User: The target is a DUF4926 domain-containing protein from Cytophagia: MFGLFKKKKKEEGPRQILDINGMPIEVGGKVKALRYDLGVCTVELEGKEYFYVSDESGQKVSFTKFFDAATKNQKVEVV

The starting antibody Fv, numbered sequentially along each chain, is: VH: EVQLVESGGGLVQPGGSLRLSCAASGFTFSSDRMVWVRQAPGKGLEWVAFISYSGKYKYYADTMKGRFTISRDNSKNTLYLQMNSLRAEDTAVYYCTRDNLGTDLLDVWGQGTLVTVSS VL: DIQMTQSPSSLSASVGDRVTITCSASSSNSNLYWYQQKPGKSPKPWIYRATNLVSGVPSRFSGSGSGTDFTLTISSLQPEDFATYYCQHRHGQKRTFGQGTKVEIK

Co-folded model of the target and the binder:
């Protein structure tokens, strides 16, 4: 039964990027950074690259610096 | 009621200096980021400067760097703009505005204060 | 630096018309805001993060777009909508305004 139901291949848009708790991260949204003492950040997209930008300092750090290998999610918390 | 009131505008000669003040009331000033925006007569809006809620971090438009200084005194609920080496093209109405921490909207604006730089 | 281009720079329309204003950024970002300004008055916050109406903004207004291209739409223009509308992009702690679109009622 289960092996016979084949999903149609879909053209999907960009996969949701998730915080440490599995919550979706949205461009323009707010997250609390769990690294680099950034505090609350705004999520920004520049071209095809994603960044966390500290609301206090304006310090900008790439999403690539926040990857958590254990969860495969971002080491931030959506606020 | 949430209010921002600018003062300190006036007529000044090229090369002169002027200090603008913005008095805040009706909200927790020390928890909000602040921005100066200006508008030359008959022209559009132009961002001038940003200051973080602690006053520690400051950003300026490129054309104002080295000439203008944003500052705040959280104990007095007051925002400042020190303008030095003024030029004719600095003639504008200067608005202080609140950068809302949740939405990043410039959500509260003062009435503006006119700065005229002319011989 | 991010450059913002609004189009058109001015327009005239009749009461009841659908009005569309566009704002284009030189690079992709969705941190876009709209402000309304009437002559002799301070700007008013209007739309935040592209699509969210500020409280008190009439429902005939809407915002849309993402990436580099954004639109403010008035579904049925009213006499009180005569104003200049500015888009504004936020990049880090810096902000860039479009040049404005003046909406005139015929």
């Amino acid at each position: 039964m289960f092996g016979l139901f084949k999903k149609k291949k879909k053209e999907e848009g960009p996969r949701q990027i998730l915080d440490i708790n599995g919550m979706p991260i949205e461009v323009g949204g707010k997250v609390k950074a769990l690294r680099y003492d950034l505090g609350v950040c705004t999520v920004e997209l520049e071209g095809k690259e994603y960044f966390y930008v500290s609301d206090e300092s304006g310090q900008k750090v790439s999403f690539t610096k926040f990857f958590d290998a254990a969860t495969k999610n971002q080491k931030v918390e959506v606020v | 009621e949430v209010q921002l009131v600018e003062s300190g505008g006036g007529l000044v000669q090229p090369g002169g200096s002027l200090r603008l003040s913005c008095a805040a009331s009706g909200f927790t000033f020390s928890s909000d980021r602040m921005v100066w925006v200006r508008q030359a007569p008959g022209k559009g809006l132009e961002w001038v400067a940003f200051i973080s809620y602690s006053g520690k971090y400051k950003y300026y438009a490129d054309t104002m760097k080295g000439r203008f200084t944003i500052s705040r005194d959280n104990s007095k609920n007051t925002l400042y703009l020190q303008m030095n080496s003024l030029r004719a093209e600095d003639t504008a109405v200067y608005y202080c505005t609140r950068d809302n921490l949740g939405t990043d909207l410039l959500d509260v604006w003062g009435q503006g204060t006119l700065v005229t730089v002319s011989s | 630096d991010i450059q913002m281009t609004q189009s058109p720079s001015s327009l005239s329309a009749s009461v009841g018309d659908r009005v569309t204003i566009t704002c284009s950024a030189s690079s992709s970002n969705s941190n876009l805001y709209w402000y309304q300004q009437k002559p002799g008055k301070s700007p008013k916050p209007w739309i935040y993060r592209a699509t969210n109406l500020v409280s008190g903004v009439p429902s005939r207004f809407s915002g849309s777009g993402s990436g580099t291209d954004f639109t403010l739409t008035i579904s049925s223009l009213q006499p009180e909508d005569f104003a200049t509308y500015y888009c504004q992009h936020r990049h880090g702690q810096k902000r860039t305004f479009g040049q404005g679109t003046k909406v005139e009622i015929k």

Advisor: All structures and binding outcomes here are computed predictions, with no experiment behind them.

User: How does heavy F50Y + heavy Y53P + heavy Y59L + light R49A affect binding?

Advisor: Predicted binding suffers badly, and no reliable pose emerges. In the starting design, heavy Y53 hydrogen-bonds to target E56, heavy Y59 to the target S57 backbone, and light R49 rests against target G28. The replacements cannot make those side-chain hydrogen bonds, which may explain the loss.

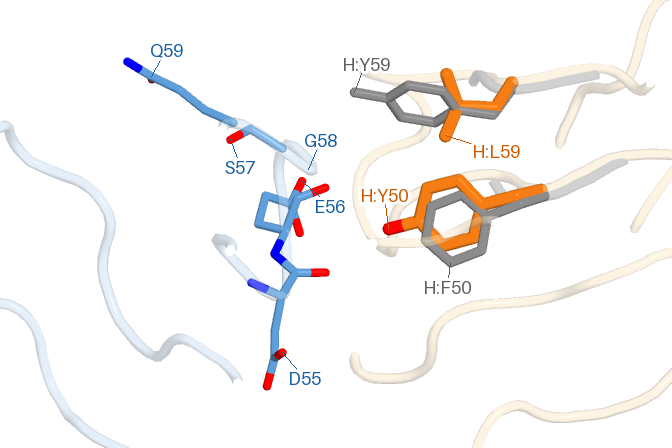
Heavy F50Y + heavy Y59L overlaid on the earlier pose near target D55, E56 and S57, with old side chains gray, new ones orange and target residues blue. Throughout, dashed lines are the polar contacts of just the one model drawn; the description keeps to bonds found in a majority of the models.

User: Does heavy D32N + heavy D104P + light G92Y + light K94P at least match the incumbent?

Advisor: No, it is predicted to fall far short, with no dependable pose. Heavy D104P removes a salt bridge to target K30, and the prolines may distort both CDR3 loops, including where the light G92 backbone bonds to target E44.

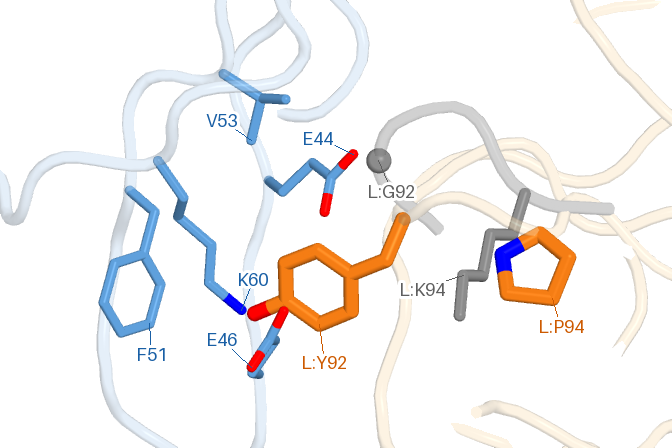
Light G92Y + light K94P overlaid on the earlier pose near target E44, E46 and K60.

User: What's heavy Y57N + heavy L101P + light S30R + light G92D likely to do?

Advisor: It is expected to diminish binding sharply, and the complex cannot be modelled with confidence. Heavy Y57N gives up a ring lying against target E56 and S57, while light G92D puts an acid near target E44. Either could hurt.

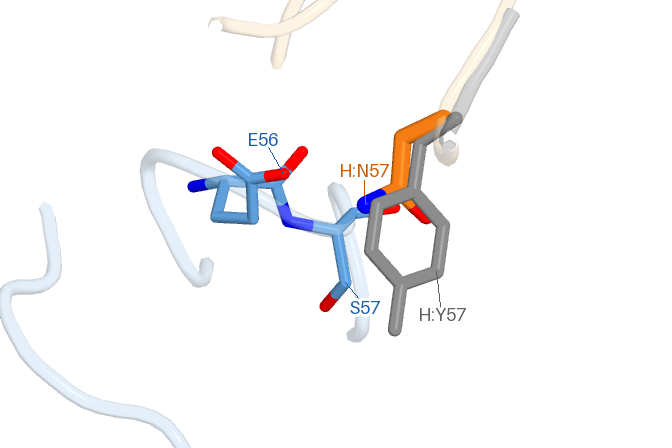
Heavy Y57N overlaid on the earlier pose near target E56 and S57.

User: Is heavy S54D + heavy L101M predicted to make this a weaker binder?

Advisor: Yes, far weaker in the prediction, with no trustworthy pose. Heavy S54 hydrogen-bonds to target E56, which would probably repel an aspartate. Heavy L101 only grazes the target, though its mutation may contribute.

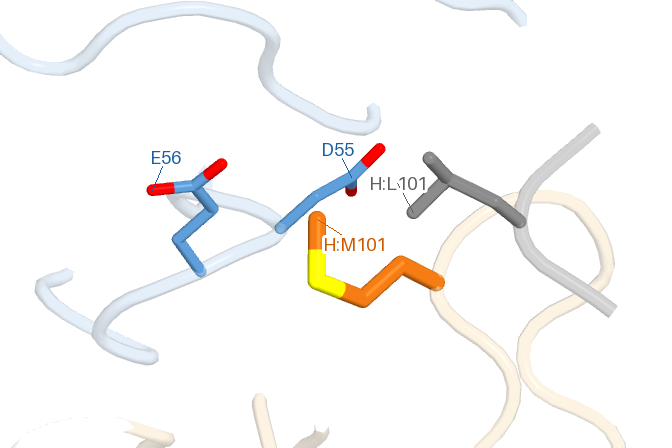
Heavy L101M near target D55 and E56.

User: Is light Q93L harmful or helpful?

Advisor: Helpful, by prediction, so this becomes the incumbent. In CDR-L3, the glutamine hydrogen-bonds to the backbone of target S54 and D55 and touches G58. Leucine gives up those bonds but lies against target D55, S57 and G58, suggesting that nonpolar contact with this loop is worth more.

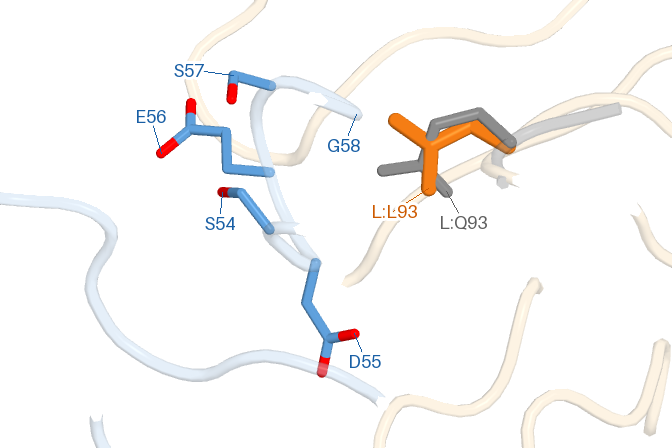
Light Q93L near target S54, D55, S57 and G58.

User: Characterise the effect of light G92S.

Advisor: Predicted binding is essentially unaltered, and the incumbent stays. Glycine and serine make the same backbone hydrogen bond to target E44, so the small side chain seems merely tolerated here.

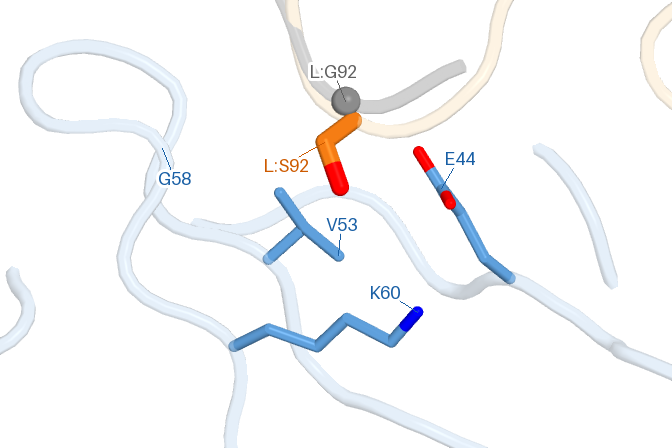
Light G92S near target E44, V53 and K60.

User: Does heavy G102D + heavy D104N + light N31S + light L93P hold up against the incumbent?

Advisor: No, it is predicted to be far worse and finds no convincing pose. Heavy D104N removes the charge paired with target K30, and light L93P replaces the helpful leucine with a backbone-restricting residue. Both are plausible causes.

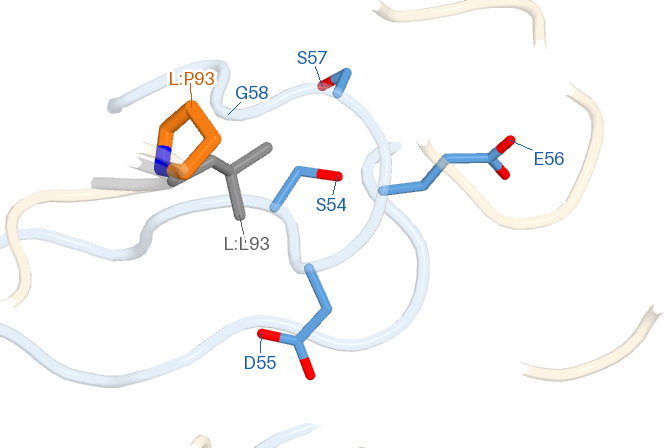
Light L93P overlaid on the earlier pose near target D55, S57 and G58.

User: What would heavy Y53R + light R90H do to binding?

Advisor: Nothing much is predicted to change, so the incumbent stands. Heavy R53 trades tyrosine's packing on target E56 for a salt bridge and keeps a hydrogen bond, through its backbone. Light H90 loses the incumbent's salt bridge to target E44, but also a like-charge encounter with target K30. Light H91 gains a bond to target E46, while light L93 slips off target S57. Gains and losses may cancel.

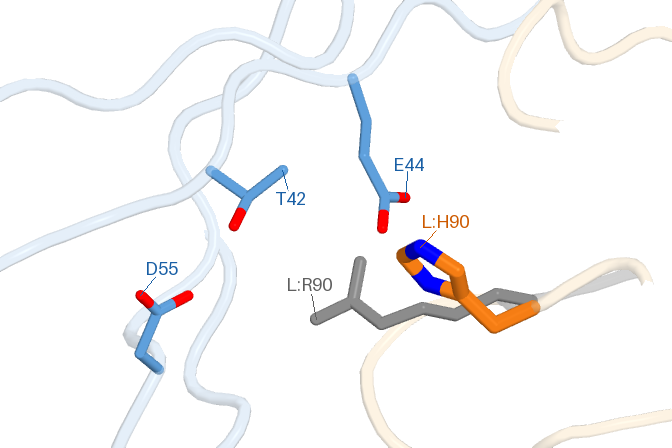
Light R90H near target T42, E44 and D55.

User: I wonder whether heavy Y53W + heavy L101S weakens predicted binding.

Advisor: It is predicted to be stronger, in fact, and becomes the incumbent. In CDR-H2, tryptophan keeps the hydrogen bond and packing with target E56 and also reaches D55. In CDR-H3, serine retains leucine's backbone bond to target K30 but loses its contact with D55. The broader ring may explain the gain, though neither mutation is tested alone.

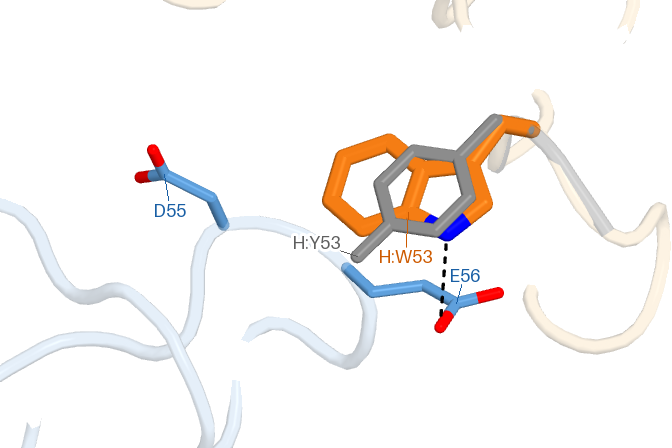
Heavy Y53W near target D55 and E56.

User: Does heavy G102R + light N29V + light R90Y + light G92S help or harm the complex?

Advisor: It helps in the prediction, making a new incumbent. Light S92 adds a side-chain hydrogen bond to target E44 alongside the backbone one. Neighbouring light H91 gains bonds to target E44 and E46 and packs against E46, while light L93 loses contact with target S57. Heavy R102 and light Y90 only brush the target, and light V29 has no lasting contact. Since light G92S alone is neutral, the other mutations may help position CDR-L3.

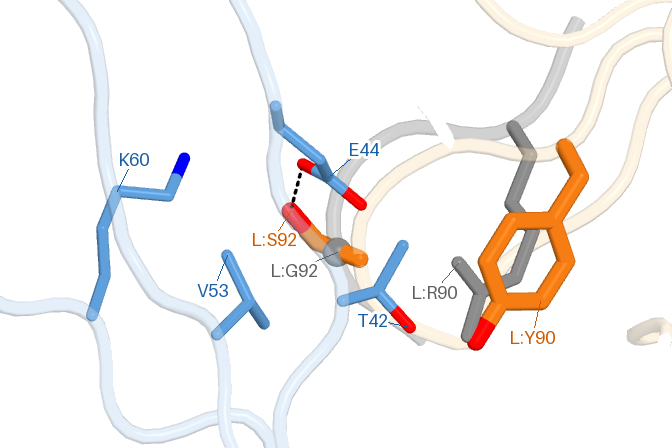
Light G92S + light R90Y near target T42, E44 and K60.

User: Describe the effect of heavy S101T + light R49F.

Advisor: Predicted binding suffers. Heavy T101 loses the backbone hydrogen bond to target K30 that serine and leucine both make, perhaps because branching near the backbone shifts the loop. Light F49 only skims target G28, where arginine sits snugly. Either loss could be responsible.

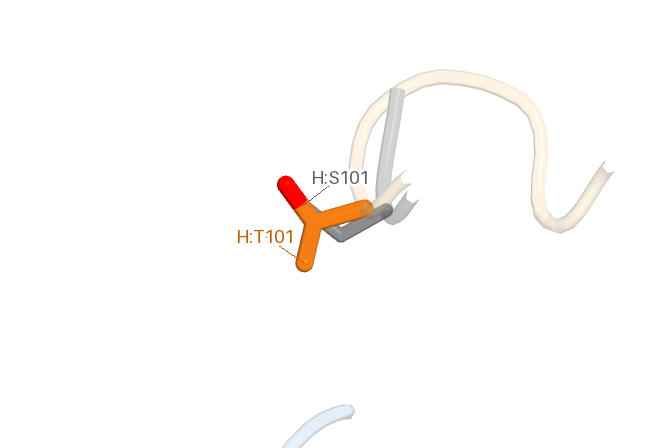
Heavy S101T, with the earlier binder overlaid on the new pose and no target residue near enough to draw.

User: Is heavy W53Y + heavy S101L + heavy R102G + light L93N at least as good as the incumbent?

Advisor: No, it is predicted to fall far below, without a reliable pose. The heavy mutations restore starting residues, giving up tryptophan's reach to target D55. Light L93N swaps leucine's contact with target D55 and G58 for a polar group. Those heavy residues support a pose in earlier designs, so asparagine is a suspect, though the light chain differs elsewhere too.

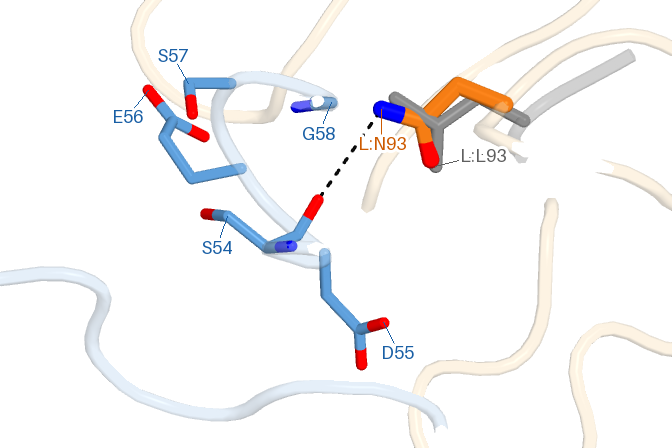
Light L93N near target D55, S57 and G58.

User: What's the likely result of heavy R33Y + heavy S52Y + light S30I + light S92E?

Advisor: Predicted binding drops steeply, with no credible pose. Heavy R33Y removes a salt bridge to target D55 and a hydrogen bond to its backbone. Heavy S52Y may crowd target E56, to which the serine bonds, and light S92E brings a like charge toward target E44.

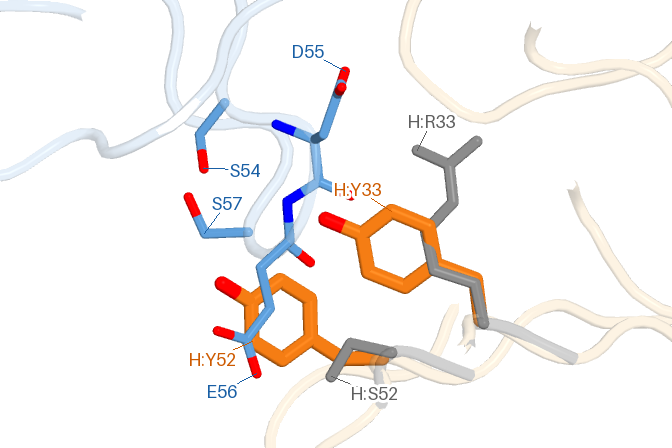
Heavy S52Y + heavy R33Y overlaid on the earlier pose near target D55 and E56.

User: Is heavy Y57W + light R49Y + light S92D + light L93M expected to give a weaker binder?

Advisor: Yes, a far weaker one by prediction, with its placement uncertain. Light S92D replaces a hydrogen-bond donor to target E44 with an acid, probably a poor match. The other mutations alter packing at target G28 and along D55 to G58, so the blame cannot be separated.

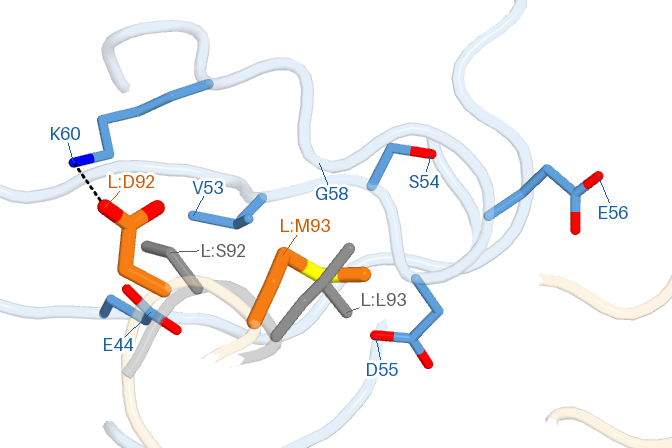
Light S92D + light L93M near target E44, D55 and G58.

User: Is heavy D104S + light N31H + light R49L + light S92T helpful or harmful?

Advisor: Very harmful, the prediction says, despite new contacts. Light T92 keeps its bonds to target E44 and reaches V53 and K60, while light H31 settles against target G28, T42 and E44. However, heavy S104 reduces the salt bridge with target K30 to a hydrogen bond, and light L49 pulls back from target G28. Heavy S101 and S54 also lose backbone bonds to target K30 and E56, respectively. The weakened hold on K30 may outweigh the additions.

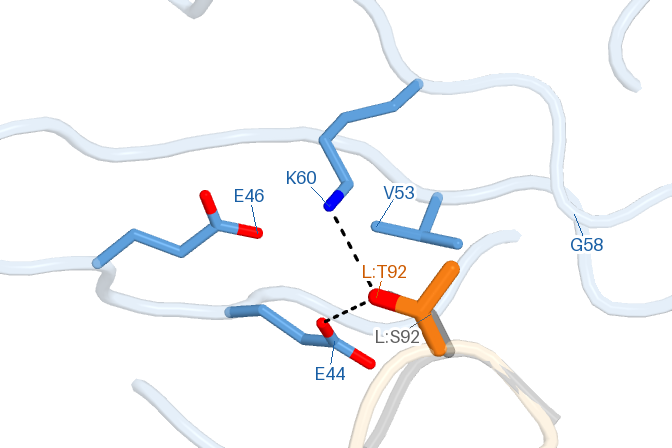
Light S92T near target E44, V53 and K60.

User: How does heavy D104L + light N31R + light S92R + light L93D affect binding?

Advisor: Predicted binding suffers severely, and no pose is convincing. Heavy L104 cannot pair with target K30, light D93 brings an acid toward target D55, and light R92 may be too bulky for serine's place beside target E44.

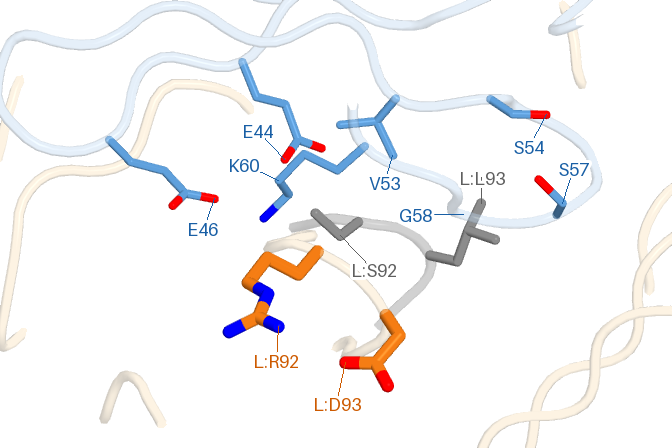
Light S92R + light L93D overlaid on the earlier pose near target E44, S57, G58 and K60.

User: Which design is best overall, and what does this target want?

Advisor: The best carries heavy Y53W + heavy L101S + heavy G102R + light N29V + light R90Y + light G92S + light Q93L. Its predicted binding is far better than the start's, with moderate confidence in the interface. Its sequence is: VH: EVQLVESGGGLVQPGGSLRLSCAASGFTFSSDRMVWVRQAPGKGLEWVAFISWSGKYKYYADTMKGRFTISRDNSKNTLYLQMNSLRAEDTAVYYCTRDNSRTDLLDVWGQGTLVTVSS VL: DIQMTQSPSSLSASVGDRVTITCSASSSVSNLYWYQQKPGKSPKPWIYRATNLVSGVPSRFSGSGSGTDFTLTISSLQPEDFATYYCQHYHSLKRTFGQGTKVEIK

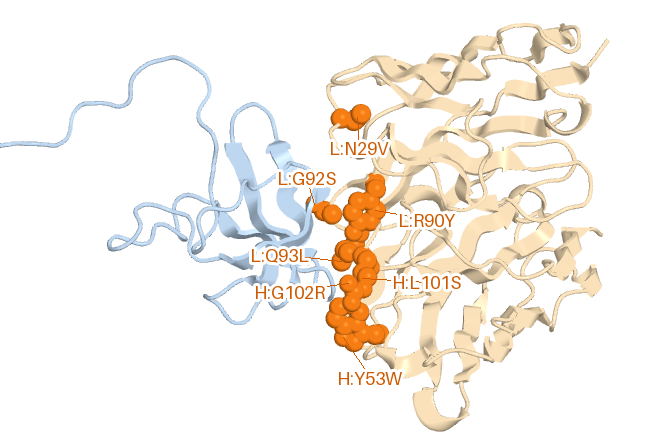
The whole final complex, with the target pale blue, the binder pale orange and side chains that differ from the start as orange spheres.

The predictions favor surrounding the target's D55 to G58 loop with hydrogen-bond donors and packing surfaces. Heavy R33 pairs with D55, heavy S52 and S54 bond to E56, and aromatics at heavy 53, 57 and 59 line the loop. Leucine at light 93 is the only gain shown by a lone mutation.

On the neighbouring strands, they favor an acid at heavy 104 and a backbone bond from heavy 101 for target K30, light R49 against target G28, and light H91 with a small residue at light 92 for target E44 and E46.

They disfavor designs that add acids beside target E44, D55 or E56, put prolines in the binding loops, or replace heavy D104 or light R49. These warnings all come from combined mutations, so each individual cause remains an inference.